Client: The target is an EF-hand domain-containing protein from Gammaproteobacteria, possibly one domain of a longer chain: MYRVTLVCKGLNHSVGSKVSNYILEEFKEHRNWHINPQCKWLNNILKFTSETDFDDDGQATLDEFGDCLVACVEDYCDSKITIESVEKVGRGI
The starting binder is a nanobody, numbered sequentially along the chain: EVQLVESGGGVVQPGGSLRLSCVASRILTSSSMMAWYRQTPGNQRDWLATIGRNDRLYYADSVKGRFTVSRDNAKNTVYLQMNSLRPEDTALYYCRDGNYNYWGQGTLVTVSS

Computed backbone of the complex, before any changes:
Amino acid sequence: MYRVTLVCKGLNHSVGSKVSNYILEEFKEHRNWHINPQCKWLNNILKFTSETDFDDDGQATLDEFGDCLVACVEDYCDSKITIESVEKVGRGI
Amino acid sequence: EVQLVESGGGVVQPGGSLRLSCVASRILTSSSMMAWYRQTPGNQRDWLATIGRNDRLYYADSVKGRFTVSRDNAKNTVYLQMNSLRPEDTALYYCRDGNYNYWGQGTLVTVSS
Repeated sequence: MYRVTLVCKGLNHSVGSKVSNYILEEFKEHRNWHINPQCKWLNNILKFTSETDFDDDGQATLDEFGDCLVACVEDYCDSKITIESVEKVGRGI
Repeated sequence: EVQLVESGGGVVQPGGSLRLSCVASRILTSSSMMAWYRQTPGNQRDWLATIGRNDRLYYADSVKGRFTVSRDNAKNTVYLQMNSLRPEDTALYYCRDGNYNYWGQGTLVTVSS
């Protein structure tokens, strides 16, 4: 199992909390092959984590996160999403 | 509601090949994420392969180099080409739609000497 951590910078500070809540709920409701999704807004940085069976390079998680971001942010073109880490982890309890 | 129908399972000798098909009842696009799993009696389903956005491919170490996932979106179909089959590949094979978290009913593959 792989835990992917994404960092998104460049979002407007006024929308960060709204965006984090939307993405978290979207993953919980509609992308449930992601386990333990977390999304936090702190210091003008949006940080997302989740775990999947297969995403050993973080690209599938980045693509799905980007799709959610595009859906809720009209002026996202200056935002930058990076893969901070991909960790091989054991199955959760 | 999405329906997935797997086919192409059967009995094959070790070293043989099979091609599985999974037909979806929904339109598949380059944004669709589809996966193959297998299950042996008394065990959980094991992930094998994923075809993701823009045909990005992922494989479990146990099948890498032997199995190939592909799709034909015009036919709403995902394929699993299985080569160099071994007795331990004997299982019920499932297709999964990751966008809606639906599963097919499975197709049985038996590899016996």
Where does the nanobody sit?

Consultant: It sits on an acidic, partly aromatic patch. Target helices supply E29, H30, Q59, A60, D63, E64 and D67, and loops supply R31, N32, W33, D53 and F54. In the starting design, the binder's M33 (CDR1) rests against the target's W33, F54, A60 and E64. In CDR2, T50 touches F54, R53 forms a salt bridge with D67, R56 lies on Q59, and Y58 contacts F54 and A60. In CDR3, R96 meets W33 and N101 hydrogen-bonds to N32. No lab measurement stands behind any of this: the structures are modelled, and each effect is called from how a structure prediction model rates the interface.

Client: The first design is G98H/N99Y/N101D, all in CDR3. What happens?

Consultant: The predicted effect is positive, and this becomes the reference. G98 and N99 make only marginal contact with the target's W33 and H30. H98 now lies against W33 and F54, while Y99 reaches W33 and hydrogen-bonds to E64. D101 keeps the hydrogen bond to N32. Larger aromatic side chains probably suit this aromatic patch better, but the three substitutions are not separated.

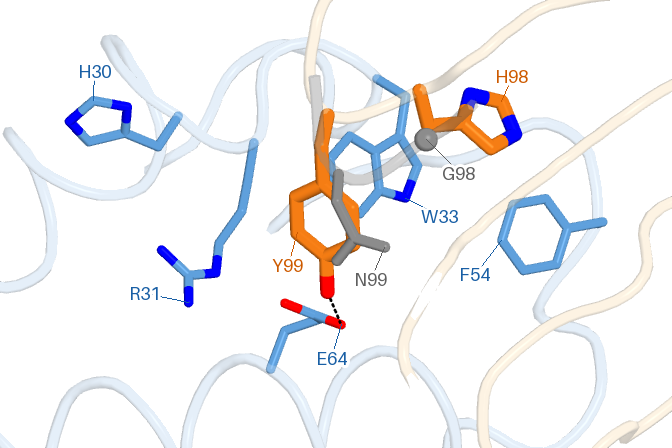
Close-up of G98H and N99Y, with the old side chains gray, the new ones orange and the target's H30, R31, W33, F54 and E64 blue. Dashes in these pictures mark polar contacts in a single prediction; the discussion ignores those that don't recur across predictions.

Client: Next is R53I/H98M, pairing CDR2 with CDR3.

Consultant: Again the predicted effect is positive, so I53 and M98 are carried forward. R53 has salt bridges to the target's E64 and D67; I53 gives them up and simply rests on D63 and E64. M98 keeps H98's contacts with W33 and F54, a reasonable place for a nonpolar side chain. The contacts don't explain why losing the salt bridges is tolerated.

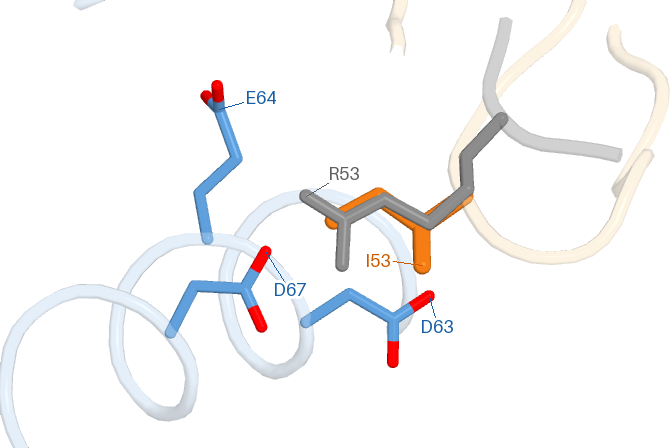
Close-up of R53I beside the target's D63, E64 and D67.

Client: What about I53R/M98G/Y99N?

Consultant: The predicted effect is strongly negative, and the reference stays. R53 regains a salt bridge with the target's D67. Meanwhile M98's contacts with W33 and F54 shrink to almost nothing at G98, and N99 loses Y99's packing against H30 and R31 along with a backbone hydrogen bond to R31. The likely reason is lost side-chain bulk in CDR3, which one regained charge pair doesn't offset.

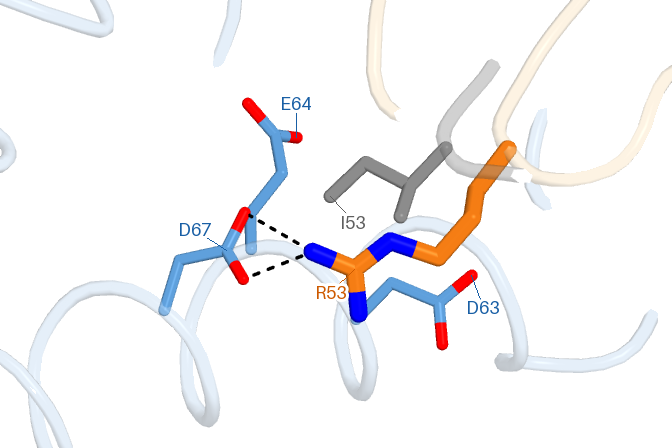
Close-up of I53R beside the target's D63, E64 and D67.

Client: Consider T50M/D101A, one substitution in CDR2 and one in CDR3.

Consultant: This one has a negative predicted effect and is not kept. M50 still rests on the target's F54, just as T50 does. D101's side chain hydrogen-bonds to the backbone of R31 and N32, whereas A101 only grazes N32. Alanine cannot make those side-chain hydrogen bonds, so D101A is the likelier source of the loss, though the pair is tested together.

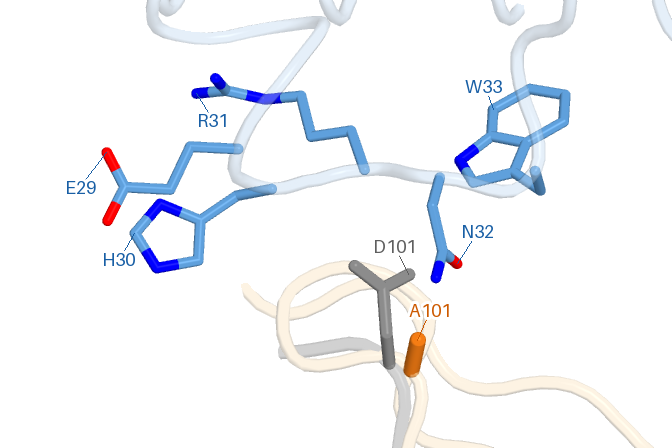
Close-up of D101A beside the target's E29, H30, R31, N32 and W33.

Client: And I53L/Y100L, which puts a leucine in each of two loops?

Consultant: Strongly negative is the predicted effect, and the reference is unchanged. In the reference, I53 rests on the target's D63 and E64, and Y100 on H30. With both leucines the model no longer places the binder with confidence, so there are no new contacts to interpret. Replacing Y100 removes an aromatic ring beside H30, which may matter, but the blame can't be divided.

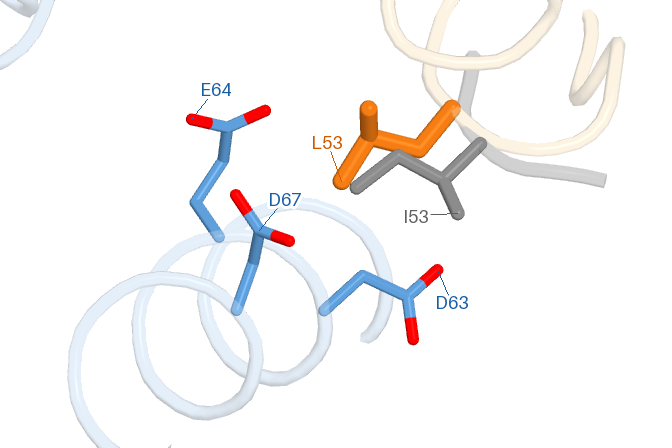
Close-up of I53L beside the target's D63, E64 and D67.

Client: How does Y99N/D101N do, with two asparagines in CDR3?

Consultant: Its predicted effect is strongly negative, and it is dropped. Y99 covers the target's H30 and R31, and D101 hydrogen-bonds to the backbone of R31 and N32. Once both are asparagine, no reliable placement remains. N99 is smaller and not aromatic, and N101 lacks the aspartate's charge; either could contribute.

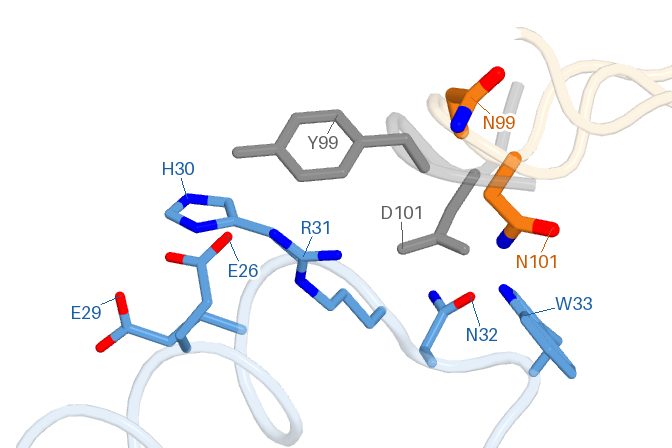
Close-up of Y99N and D101N beside the target's E26, E29, H30, R31, N32 and W33.

Client: I53L/Y58P stays within CDR2. What is its effect?

Consultant: The prediction is strongly negative, leaving the reference in place. Y58 lies against the target's F54 and A60 and hydrogen-bonds to the backbone of A60. Proline has neither the ring nor the hydroxyl to replace that, a plausible reason for the loss. I53L is present too, and the binding pose is too uncertain to show what either new residue does.

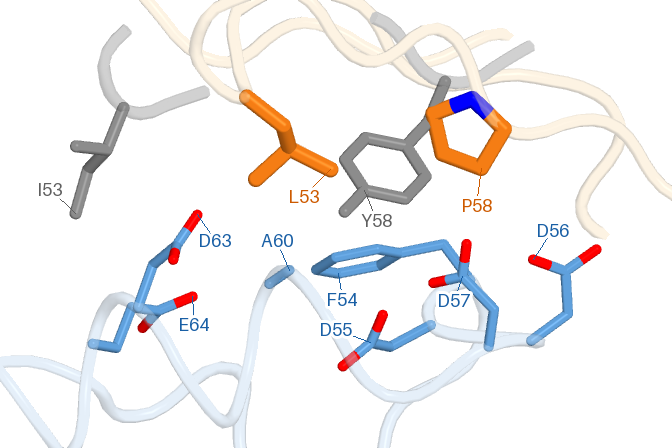
Close-up of I53L and Y58P beside the target's F54, D55, D56, D57, A60, D63 and E64.

Client: Next, M33I/T50I/Y58G, spanning CDR1 and CDR2.

Consultant: A strongly negative effect is predicted, so none of the three is kept. I33 still touches the target's W33 and E64 but not A60, and I50 stays on F54. G58 has no side chain to replace Y58's contacts with F54 and A60, or its hydrogen bond. The pose also shifts, and R96 loses its contacts with N32 and W33. The missing tyrosine is the clearest deficit, though not an isolated one.

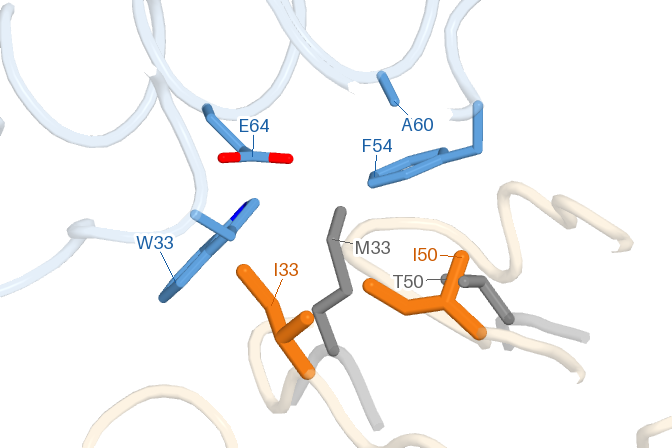
Close-up of M33I and T50I beside the target's W33, F54, A60 and E64.

Client: What does I53R/Y99S do?

Consultant: It has a negative predicted effect, and the reference holds. R53 forms salt bridges with both E64 and D67 of the target. S99, however, barely reaches H30, losing Y99's contact with R31 and the backbone hydrogen bond there. Serine is probably too small to do the tyrosine's work, and the added charge pairs don't rescue the design.

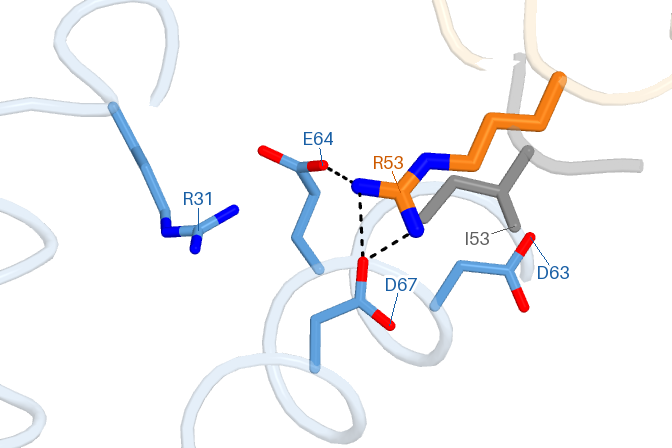
Close-up of I53R beside the target's R31, D63, E64 and D67.

Client: M33I/Y100S combines CDR1 and CDR3. What is the result?

Consultant: The predicted effect is negative, and neither substitution is carried forward. I33 keeps only E64 of the three target residues M33 touches, losing W33 and A60. S100 swaps Y100's packing on H30 for hydrogen bonds to that same residue. Nearby, R96 loses N32 and W33, and Y99 loses its backbone hydrogen bond to R31. Lost nonpolar and aromatic contact is a fair inference, shared between the two positions.

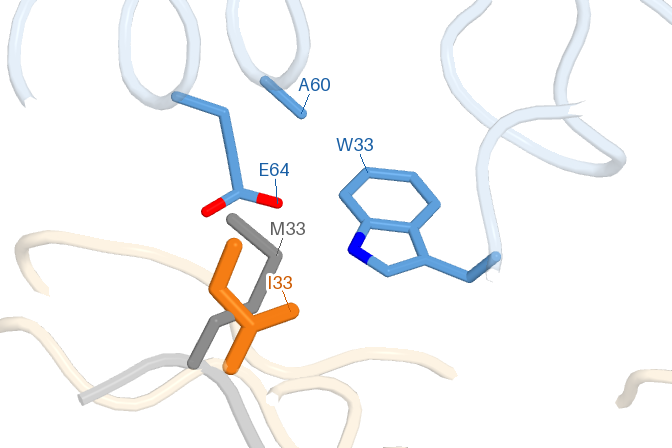
Close-up of M33I beside the target's W33, A60 and E64.

Client: And Y99D/D101N, which moves the aspartate from one CDR3 position to another?

Consultant: Here the predicted effect is strongly negative, and the reference stands. Y99's cover over the target's H30 and R31 is at stake, as are D101's hydrogen bonds to the backbone of R31 and N32. The model settles on no dependable pose, so the new contacts can't be read. A small, charged D99 is a poor stand-in for an aromatic ring, but D101N may also contribute.

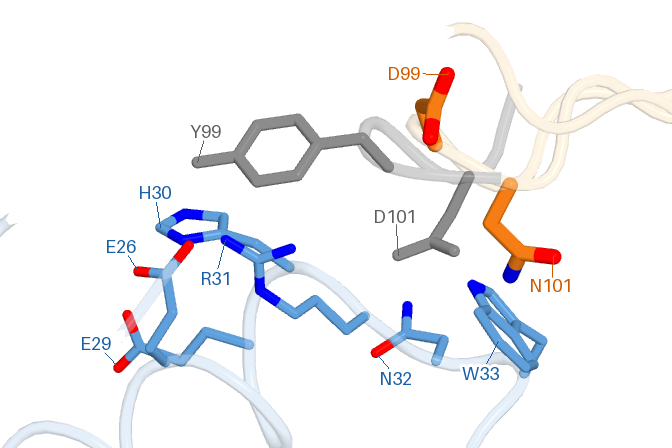
Close-up of Y99D and D101N beside the target's E26, E29, H30, R31, N32 and W33.

Client: Now M33P/T50M, a proline in CDR1 and a methionine in CDR2.

Consultant: A strongly positive effect is predicted, and P33 and M50 join the reference. P33 touches only the target's W33, fewer residues than M33 does, and M50 stays on F54. The whole pose shifts: Y37 gains a hydrogen bond to D53, and I53 moves from D63 onto W33. The gain probably belongs to the new pose rather than to either side chain's own contacts. T50M also appears in the losing T50M/D101A, so its effect may depend on its partners.

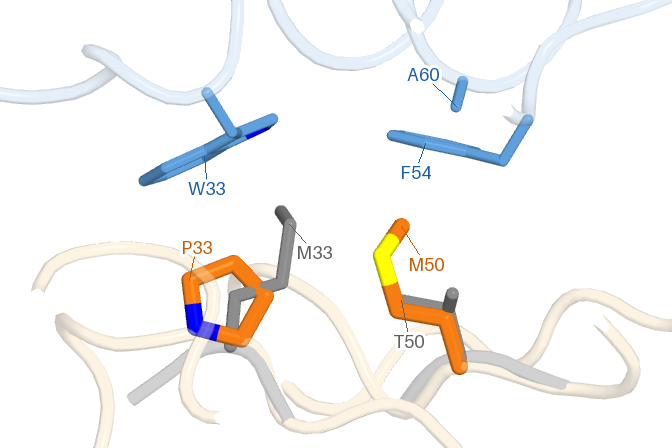
Close-up of M33P and T50M beside the target's W33, F54 and A60, with the old binder laid onto the new pose.

Client: From that reference, what about S31R/P33M/Y99F?

Consultant: The effect is predicted to be strongly negative, and the reference is retained. S31 hardly meets the target, and P33 rests on W33. In the new pose Y99 touches H30, N32 and W33, its side chain hydrogen-bonds to the backbone of E29, and its own backbone bonds to N32. Phenylalanine keeps the ring but lacks the hydroxyl, so it can't keep the side-chain bond. That is one likely cost among three changes, and no confident pose emerges to settle it.

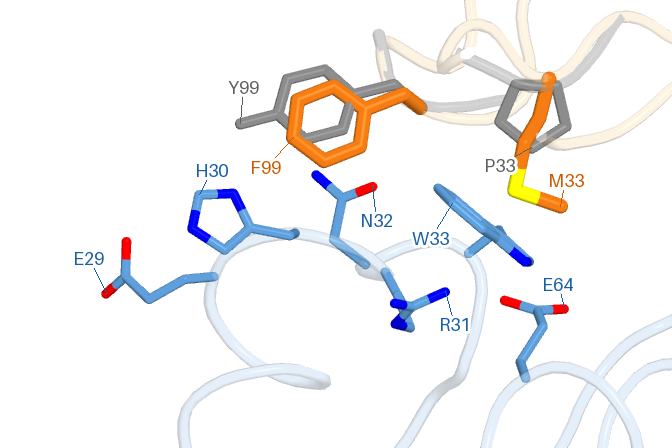
Close-up of P33M and Y99F beside the target's E29, H30, R31, N32, W33 and E64, with the variant laid onto the earlier design's pose.

Client: How does S31P/M98D fare?

Consultant: Its predicted effect is strongly negative, so it goes no further. S31 makes little contact to lose, while M98 lies against the target's W33 and F54. A charged aspartate is a poor match for two aromatic residues, which makes M98D the natural suspect. S31P is not excluded, and the pose is unreliable.

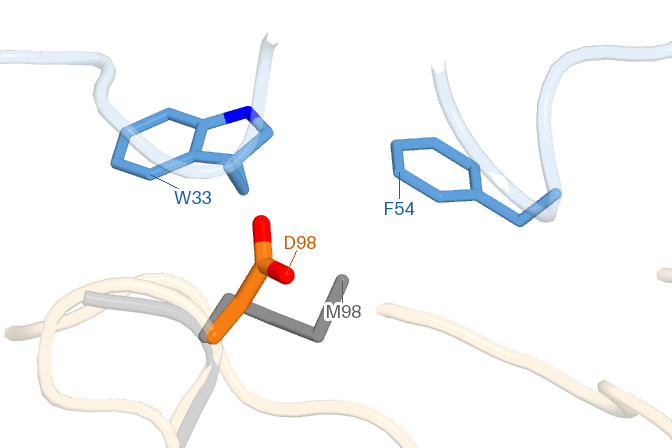
Close-up of M98D beside the target's W33 and F54, with the variant laid onto the earlier design's pose.

Client: P33M/N54R restores the old CDR1 methionine and adds an arginine in CDR2. Does it help?

Consultant: No, the predicted effect is negative, and P33 and N54 stay. M33 contacts the target's E64 instead of W33. N54 hydrogen-bonds to D67, while R54 finds no lasting partner despite the acidic surroundings. The pose shifts again, costing Y37 its contacts with D53 and I53 its contact with W33. Losing that arrangement is the likely reason, but the two substitutions can't be told apart.

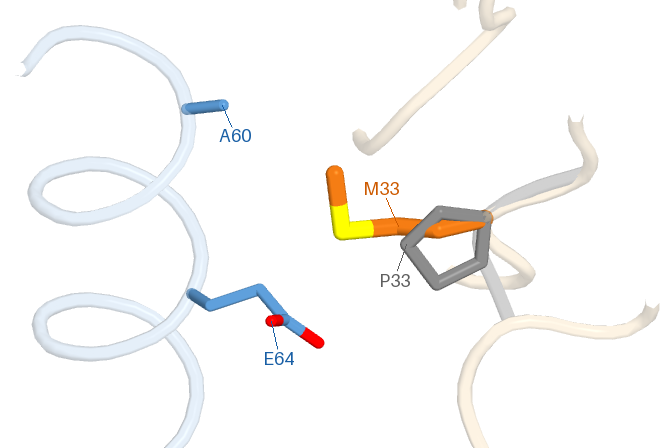
Close-up of P33M beside the target's A60 and E64, with the old binder laid onto the new pose.

Client: And P33I/R56N/Y99W?

Consultant: The predicted effect is strongly negative, and the reference is kept. I33 still rests on the target's W33. N56 loses R56's salt bridge with D67 and barely meets D63, as expected when a charged side chain becomes neutral. W99 covers H30, N32 and W33 as Y99 does, but both of Y99's hydrogen bonds, to E29 and N32, disappear. Which loss weighs most is unresolved.

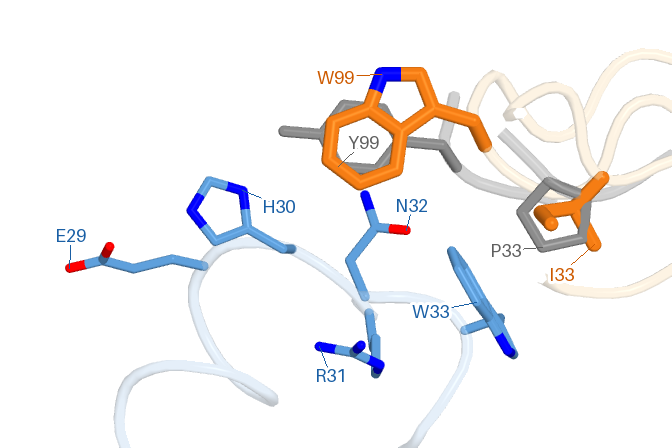
Close-up of P33I and Y99W beside the target's E29, H30, R31, N32 and W33.

Client: Which design is best overall, then?

Consultant: It is the one carrying M33P/T50M/R53I/G98M/N99Y/N101D relative to the start, with a strongly positive predicted effect against that start and a confidently modelled interface. Whether it binds in reality is unknown. The full sequence is: EVQLVESGGGVVQPGGSLRLSCVASRILTSSSPMAWYRQTPGNQRDWLAMIGINDRLYYADSVKGRFTVSRDNAKNTVYLQMNSLRPEDTALYYCRDMYYDYWGQGTLVTVSS

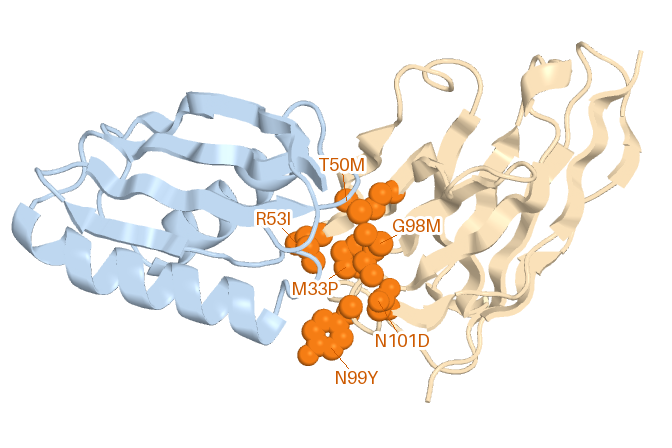
The whole final complex, with the target pale blue, the binder pale orange and the side chains that differ from the start shown as orange spheres.

Client: What does this target want from a binder?

Consultant: The predictions favor nonpolar side chains over the target's W33 and F54. M98 covers both, M50 sits on F54, and P33 and I53 meet W33. Glycine or aspartate at 98 appears only in losing combinations. P33 goes with the favored pose, and designs returning methionine or isoleucine there do worse, always alongside other changes.

Position 99 calls for a tyrosine, with both a ring and a hydroxyl, near E29, H30, N32 and W33. Asparagine, serine, aspartate, phenylalanine and tryptophan all occur there in losing designs, though never alone. Y58 is also worth keeping for its contact with A60, since proline and glycine there accompany strong losses. D101 is best left as aspartate, with the same caution about paired changes.

Toward the acidic D63 and D67, the favored design uses R56 for charge and N54 for a hydrogen bond. More positive charge isn't automatically better: R53 regains salt bridges in two losing designs, and R54 finds no steady partner. I53 is the favored choice, while leucine there appears only in losing pairs.

So the things to avoid are small or charged residues against the aromatic patch, the loss of Y99's hydrogen bonds, and arginines added for charge alone. Single substitutions would be needed to firm up most of these lessons.